Researcher: The target is 5'-methylthioadenosine nucleosidase/S-adenosylhomocysteine nucleosidase from Pseudomonadota, with this sequence: MNDTNTSGPIVVLTAIDNELKKERAPEGVEVIYTGVGKVNAAHVTALTVLALQPRLIVNYGTAGKIAHIHNGLVEVAHVIQRDMAAMPLAPRGRTPFAPEMDRLSSGFDGVVCGTGDSFVTAIDPWLVENSIDIVDMELFAIAHVSQRHAIPWRAFKFITDAADENAADHWNENVSNGEDLFWDAMKSIAR

The starting design is a 63-residue minibinder: RIRYDFEAAEGNPQAEIRLAARVVANAHRLGEELTPEERAFIRKVARKNGNELLDMLAEVLRQ

Co-folded model of the target and the binder:
Amino acid sequence: MNDTNTSGPIVVLTAIDNELKKERAPEGVEVIYTGVGKVNAAHVTALTVLALQPRLIVNYGTAGKIAHIHNGLVEVAHVIQRDMAAMPLAPRGRTPFAPEMDRLSSGFDGVVCGTGDSFVTAIDPWLVENSIDIVDMELFAIAHVSQRHAIPWRAFKFITDAADENAADHWNENVSNGEDLFWDAMKSIAR
Amino acid sequence: RIRYDFEAAEGNPQAEIRLAARVVANAHRLGEELTPEERAFIRKVARKNGNELLDMLAEVLRQ
Repeated sequence: MNDTNTSGPIVVLTAIDNELKKERAPEGVEVIYTGVGKVNAAHVTALTVLALQPRLIVNYGTAGKIAHIHNGLVEVAHVIQRDMAAMPLAPRGRTPFAPEMDRLSSGFDGVVCGTGDSFVTAIDPWLVENSIDIVDMELFAIAHVSQRHAIPWRAFKFITDAADENAADHWNENVSNGEDLFWDAMKSIAR
Repeated sequence: RIRYDFEAAEGNPQAEIRLAARVVANAHRLGEELTPEERAFIRKVARKNGNELLDMLAEVLRQ
């Protein structure tokens, strides 16, 4: 039996308006800003679900790359919580006592994202060892809340930096540069 | 079922935001689904003032 909500809006969740202007959203798509980090993103996502009952939640934002991939817009296939570090209760990246929510999948092909409440400026060997392609600060929270409410989610990240000592400068230079690419990708999703 | 006067709030962003938040909170508290008219009004408010709507909703739910 299909319980998917097919009449609700698509809601795009983005951390800050520097990344995406809401005024460009087409009919049937609403942009809501979460603020930075997992706590803000989870809070806003839960309220968004309650208020709007979306048929799809799409995260758009910026990311740093860990893998040797080209800059630009990428879609996320899987997300993990790279900063969950409750050893010895569970290995890093896994929440103790809740294993079914450790690695969340959008159902689409794409990259692996590690979400955490830090702006990455140096390569952490753990990220490489765990095949994380990009890093961000919001997606895991958005995906987690969406899945708990049985709302499909997708995520698109614009790679602004290489998560190195120059990451903050590159982020500042590029933070708004993915907007056109994102709205182009949304044309097929929004119809 | 509560019947809302959406036209009475038109043209006043703060009144629209407060009404939309109360519609959501009342439906949640009563375990009721939002009606198509309620959804349309809430979407209209969210398009103009989405973040403000969520801030007000959090405040109303705390009461």

Where do they meet?

Modeller: The structures and binding outcomes here are all computed, with no laboratory measurement behind them. The site combines a nonpolar helical patch on the target (L47, T48, L50, A51, L52) with a strand (V29 to Y33) and nearby loops. The binder's V24 and H28 in helix 1, A46 in helix 2, and L54 and L57 in helix 3 lie against that patch. Its R39, R43, R47, K48 and N51 supply hydrogen bonds. Each design is compared with the reference, meaning the best so far.

Researcher: Where does a design with V24Y, K48Y and N51F stand against the starting reference?

Modeller: Far behind in predicted binding. Originally, V24 rests on the target's L50 and A51, the K48 backbone hydrogen-bonds to its K22, and N51 lies against its Y33 and bonds to that residue's backbone. With the aromatic replacements, the binder cannot be placed reliably, and no single one can be blamed.

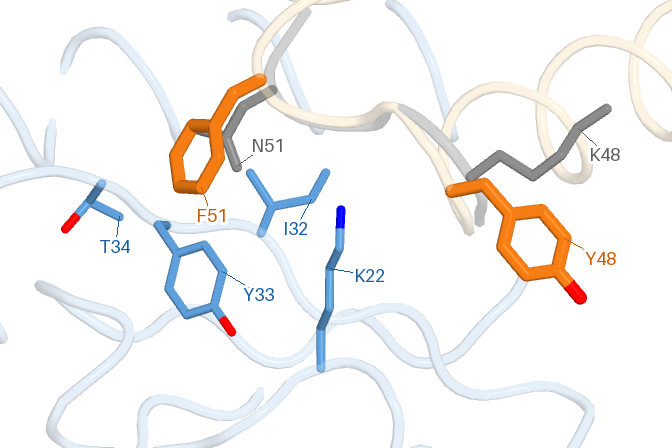
N51F and K48Y laid onto the earlier pose near target K22, I32, Y33 and T34, with old side chains gray, new ones orange and target residues blue. The close-ups each come from a single predicted structure, whose polar contacts are dashed; the text goes by what most predictions agree on, which may be fewer bonds.

Researcher: Does N51L alone, in helix 3, improve, impair or maintain binding?

Modeller: It is predicted to impair it severely, again leaving no dependable pose. Leucine is close to asparagine in size but has no amide to bond with the backbone of the target's Y33. That bond probably helps position the binder.

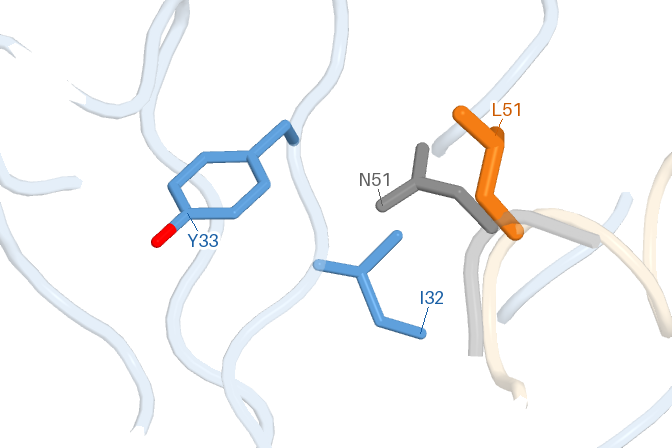
N51L beside target I32 and Y33.

Researcher: What is your verdict on A58D, further along helix 3?

Modeller: A predicted help, and it becomes the reference. Alanine only grazes the target's L47, whereas aspartate settles against it. The longer side chain may simply close a gap.

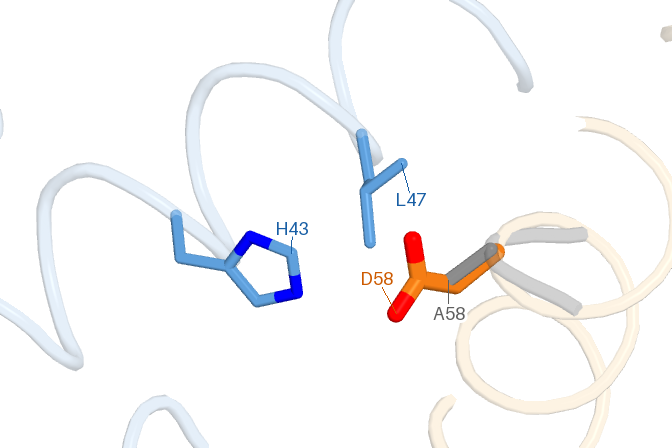
A58D beside target H43 and L47.

Researcher: Does V24E, in helix 1, weaken the interaction?

Modeller: Yes, greatly, in the prediction. Glutamate still lies on the target's L50 and A51, as valine does. The likely cost is pressing a charged group, which prefers water, against a nonpolar surface.

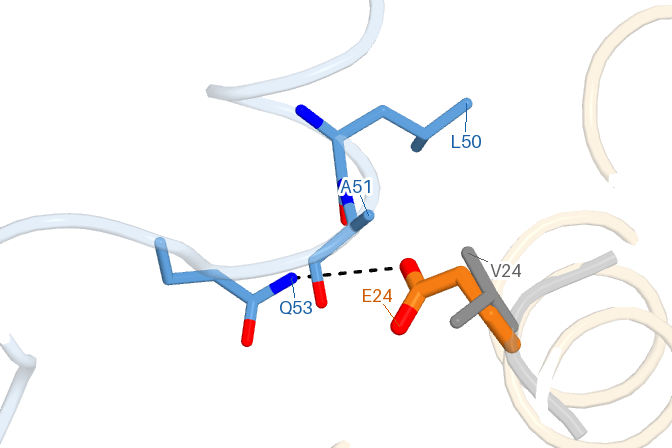
V24E beside target L50, A51 and Q53.

Researcher: Where does a design with I42R in helix 2 and L54Y and L57F in helix 3 stand?

Modeller: Far behind in computed binding, with no trustworthy placement. In the reference, I42 brushes the target's A51 and L52, L54 sits on its L47 and T48, and L57 covers its L50 and A51. Larger side chains may overcrowd this patch, though their separate effects are unknown.

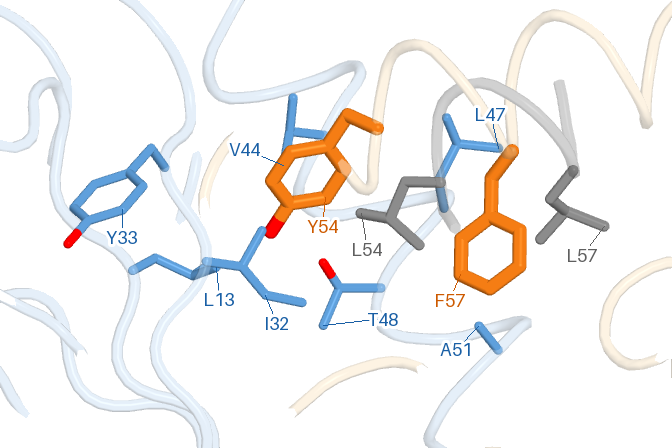
L54Y and L57F laid onto the earlier pose near target L13, I32, Y33, V44, L47, T48 and A51.

Researcher: How would you estimate the effect of A46M, in helix 2?

Modeller: It likely impairs binding badly. Alanine nestles against the target's L52, and methionine reaches its E30 and I32 as well. However, the binder's R43 leaves the target's P9, and its K48 loses the backbone bond to K22. The extra bulk seems to wedge helix 2 out of place.

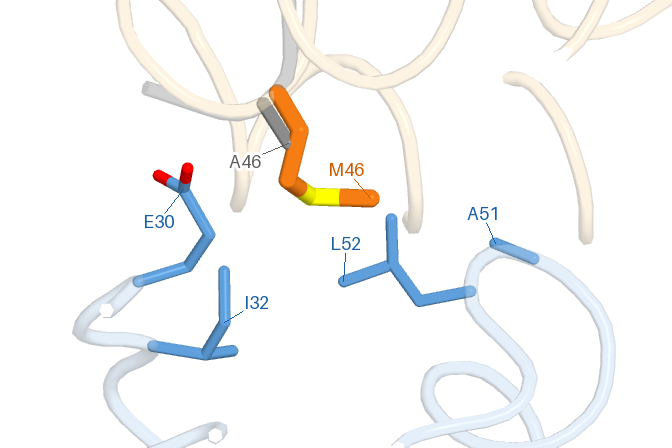
A46M beside target E30, I32, A51 and L52.

Researcher: Are L34T in a loop, K48V in helix 2 and M56A in helix 3 together a help, a hindrance or neither?

Modeller: A predicted help, so the new reference carries them along with A58D. The binder's L34 skims the target's A51 and Q53, while threonine has no lasting contact. V48 keeps the backbone bond to the target's K22, and neither residue at binder position 56 steadily touches the target. The binder's R39 even loses its hydrogen bond to Q53. These contacts don't explain the gain, and no replacement can take individual credit.

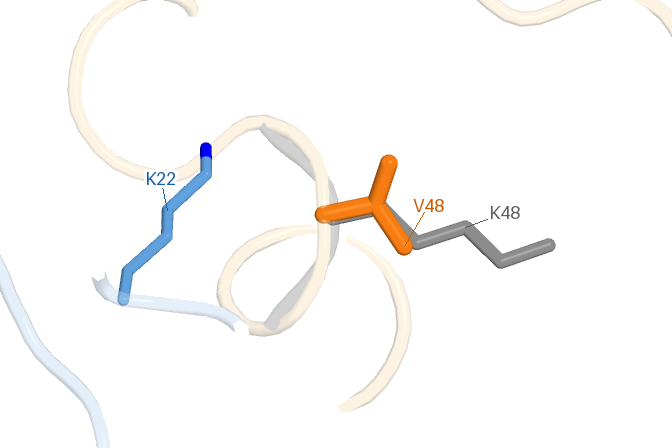
K48V beside target K22.

Researcher: Do H28L in helix 1, R47N in helix 2 and N49Y in the following loop weaken the interaction?

Modeller: Yes, the modelled interaction is weaker. The binder's R47 hydrogen-bonds to the backbone of the target's A25, P26 and V29 and forms a salt bridge with its E30. Asparagine, shorter and uncharged, bonds only to E30. Binder position 28 still meets the target's L50 and position 49 still grazes its K22, but V24 and L57 slip off L50. Losing the arginine's network is a plausible cause, though it isn't isolated.

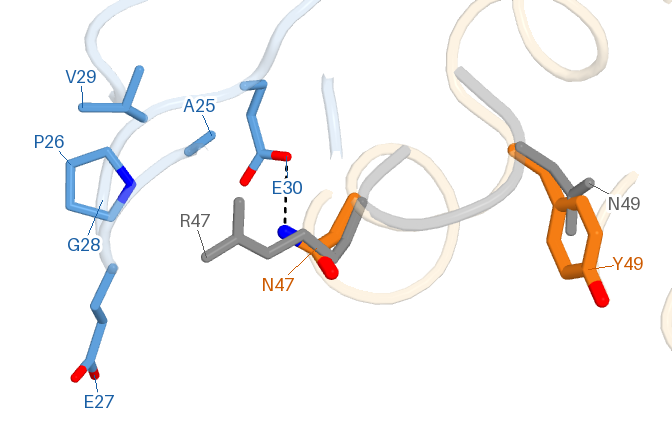
R47N and N49Y with target A25, P26, E27, G28, V29 and E30.

Researcher: Where does I42Y, in helix 2, stand against the reference?

Modeller: Far behind in the prediction. Isoleucine only brushes the target's A51 and L52, while tyrosine leans on L52 and hydrogen-bonds to its Q53. Those added contacts don't account for the drop. Perhaps the ring disturbs the packing of the binder's own helices.

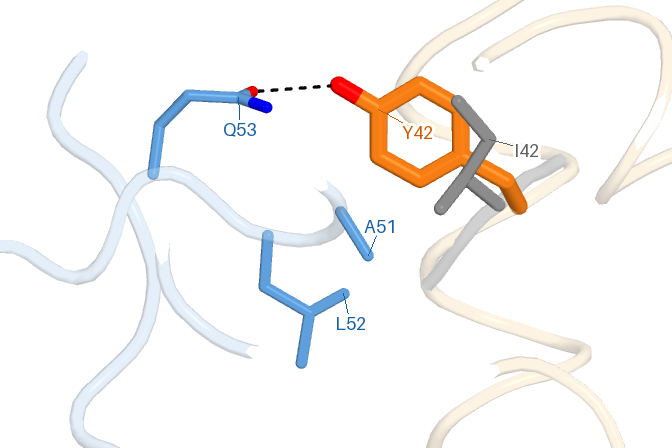
I42Y beside target A51, L52 and Q53.

Researcher: Does L57M, in helix 3, improve, impair or maintain binding?

Modeller: It likely impairs it. Methionine keeps leucine's contacts with the target's L50 and A51 and also touches its L47. A more flexible chain may cost more to hold in place than the compact, branched leucine.

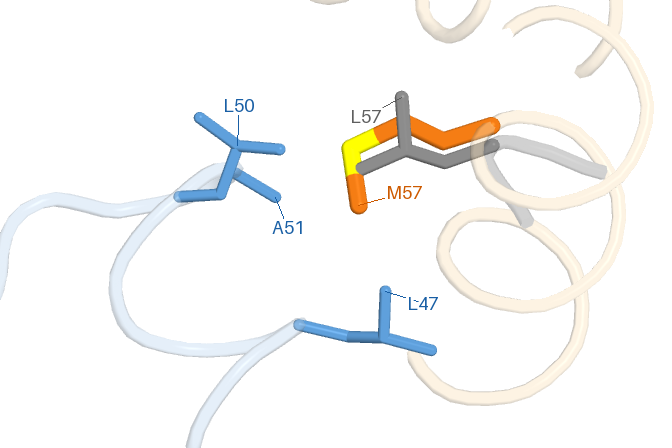
L57M beside target L47, L50 and A51.

Researcher: And your verdict on N51Q?

Modeller: A large predicted hindrance. Glutamine preserves both the contact with the target's Y33 and the bond to its backbone, but the binder's L54 comes off the target's I32. The longer amide side chain may hold helix 3 too far out.

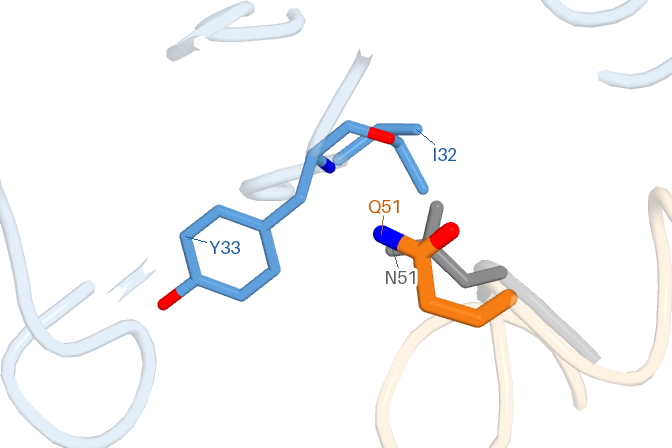
N51Q beside target I32 and Y33.

Researcher: Does R22E, in the binder's helix 1, weaken the interaction?

Modeller: No, the predicted interaction tightens, and R22E joins the reference. Neither arginine nor glutamate makes steady contact with the target, so the interface offers no direct explanation. The charge reversal might benefit the binder's fold or its overall electrostatics.

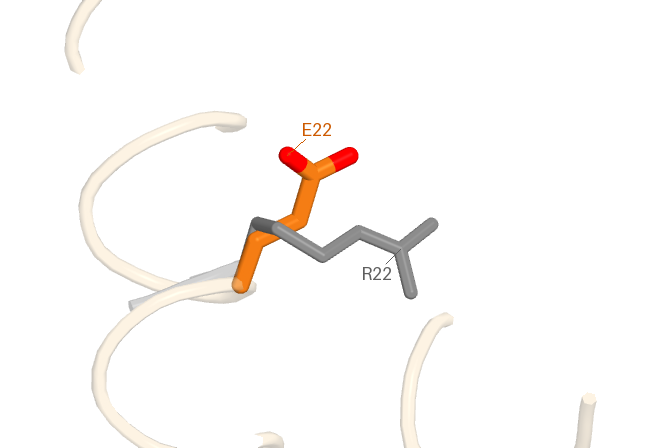
R22E, with no target residue close enough to be drawn.

Researcher: Where does D58V, in helix 3, stand?

Modeller: About level in predicted binding, so the reference keeps aspartate. Both side chains rest on the target's L47. This suggests that reaching the leucine matters more here than carrying a charge.

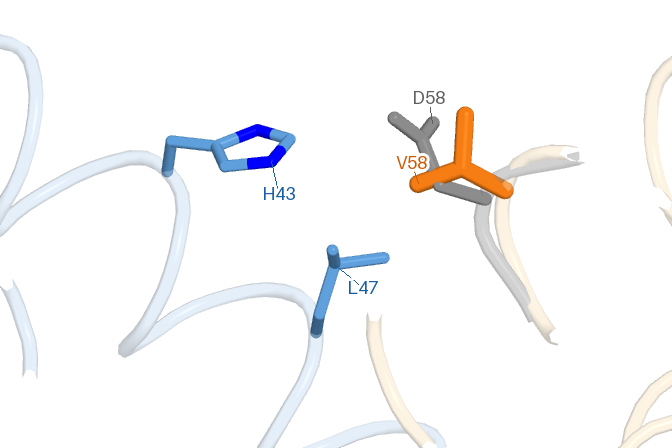
D58V beside target H43 and L47.

Researcher: What do you estimate for L57Y, next door?

Modeller: It likely impairs binding severely. Tyrosine covers the target's L47, L50 and A51, as leucine does in this reference. The binder's H28 gains a hydrogen bond to the L50 backbone, but its V24 loses touch with L50. The ring appears to displace its neighbours, which, together with the methionine result, points to a site shaped for leucine.

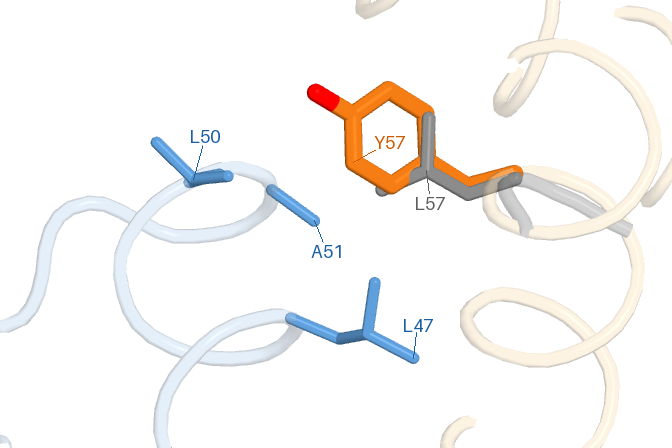
L57Y beside target L47, L50 and A51.

Researcher: Are V24M, I42Y and D58T, one in each helix, a help or a hindrance together?

Modeller: A large predicted hindrance. The reference has V24 on the target's L50 and A51, I42 just reaching its A51 and L52, and D58 on its L47, whereas this design has no reliable pose. I42Y is a suspect because it fares so poorly alone, but the others may contribute.

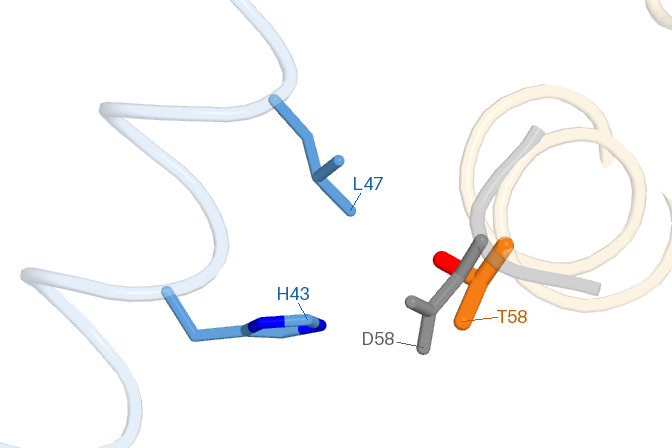
D58T beside target H43 and L47.

Researcher: Does N49E, in the loop before helix 3, weaken the interaction?

Modeller: Yes, according to the prediction. Like asparagine, glutamate only grazes the target's K22, and no salt bridge appears. Meanwhile the binder's L57 loses contact with the target's L47, so the altered loop may shift helix 3.

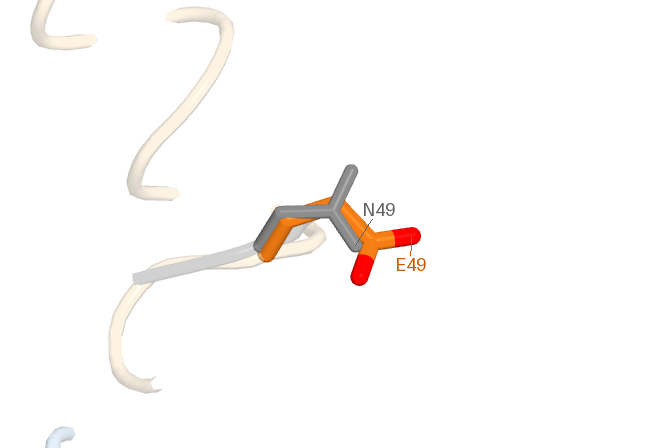
N49E, with no target residue close enough to be drawn.

Researcher: Where does V48Q, in helix 2, stand?

Modeller: Behind the reference in modelled binding. The hydrogen bond to the target's K22 persists, as it comes from the binder's backbone. Valine is preferred over glutamine for a reason the contacts don't reveal.

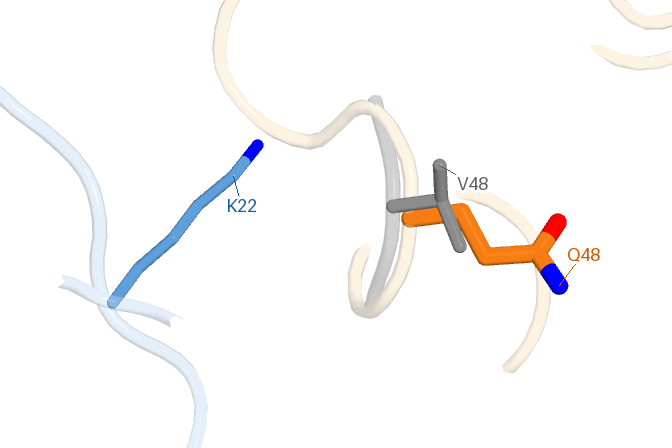
V48Q beside target K22.

Researcher: What about N51Q again, now that the reference includes R22E?

Modeller: It likely impairs binding, though less sharply than before. The contact and backbone bond with the target's Y33 remain, but the binder's L54 parts from the target's I32 and T48. Again, the extra length seems to unseat helix 3.

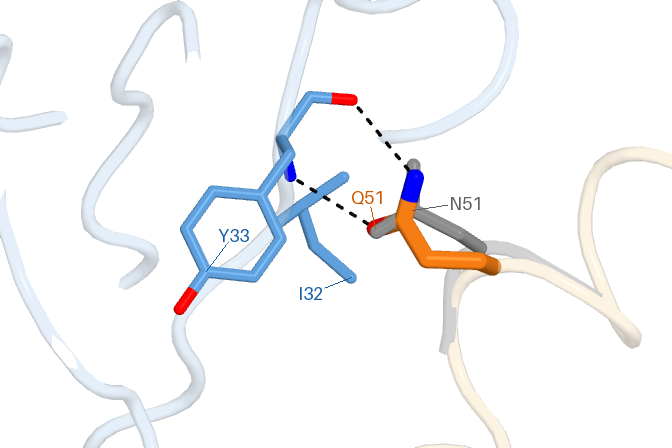
N51Q in the design carrying R22E, beside target I32 and Y33.

Researcher: Which design is best overall?

Modeller: The one carrying R22E, L34T, K48V, M56A and A58D. It has a confidently modelled interface and far better predicted binding than the start. Its sequence is: RIRYDFEAAEGNPQAEIRLAAEVVANAHRLGEETTPEERAFIRKVARVNGNELLDALDEVLRQ

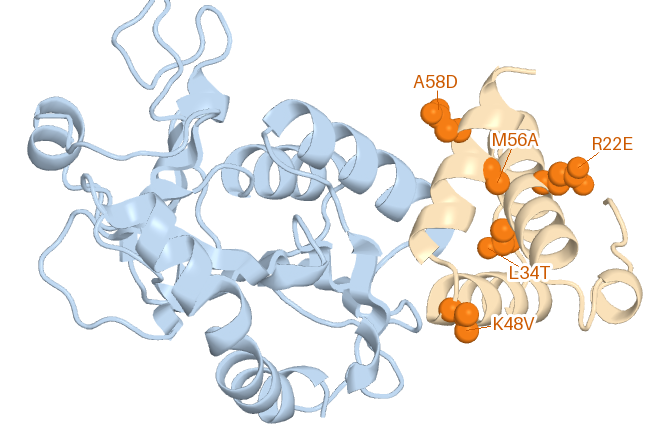
The final complex, with the target pale blue, the binder pale orange and the side chains that differ from the start as orange spheres.

Researcher: What does this target want from a binder?

Modeller: The predictions favor compact, nonpolar side chains on the target's helical patch: valine at binder position 24, alanine at 46 and leucine at 57. The binder's H28 and L54 also sit there, though neither is replaced on its own. At 58, aspartate or valine reaches the target's L47.

Around that patch, they favor hydrogen bonds to the target's backbone, especially from asparagine at binder position 51 to Y33. The best design also keeps R43 bonded to the target's S7, R47 spanning its A25 to E30, and the V48 backbone bonded to its K22.

They disfavor charge at binder position 24, extra bulk at 42, 46 or 57, glutamine at 48, glutamate at 49, and a longer or nonpolar side chain at 51. Added contacts often accompany weaker predicted binding here, so a replacement is best judged by how well the whole interface stays seated.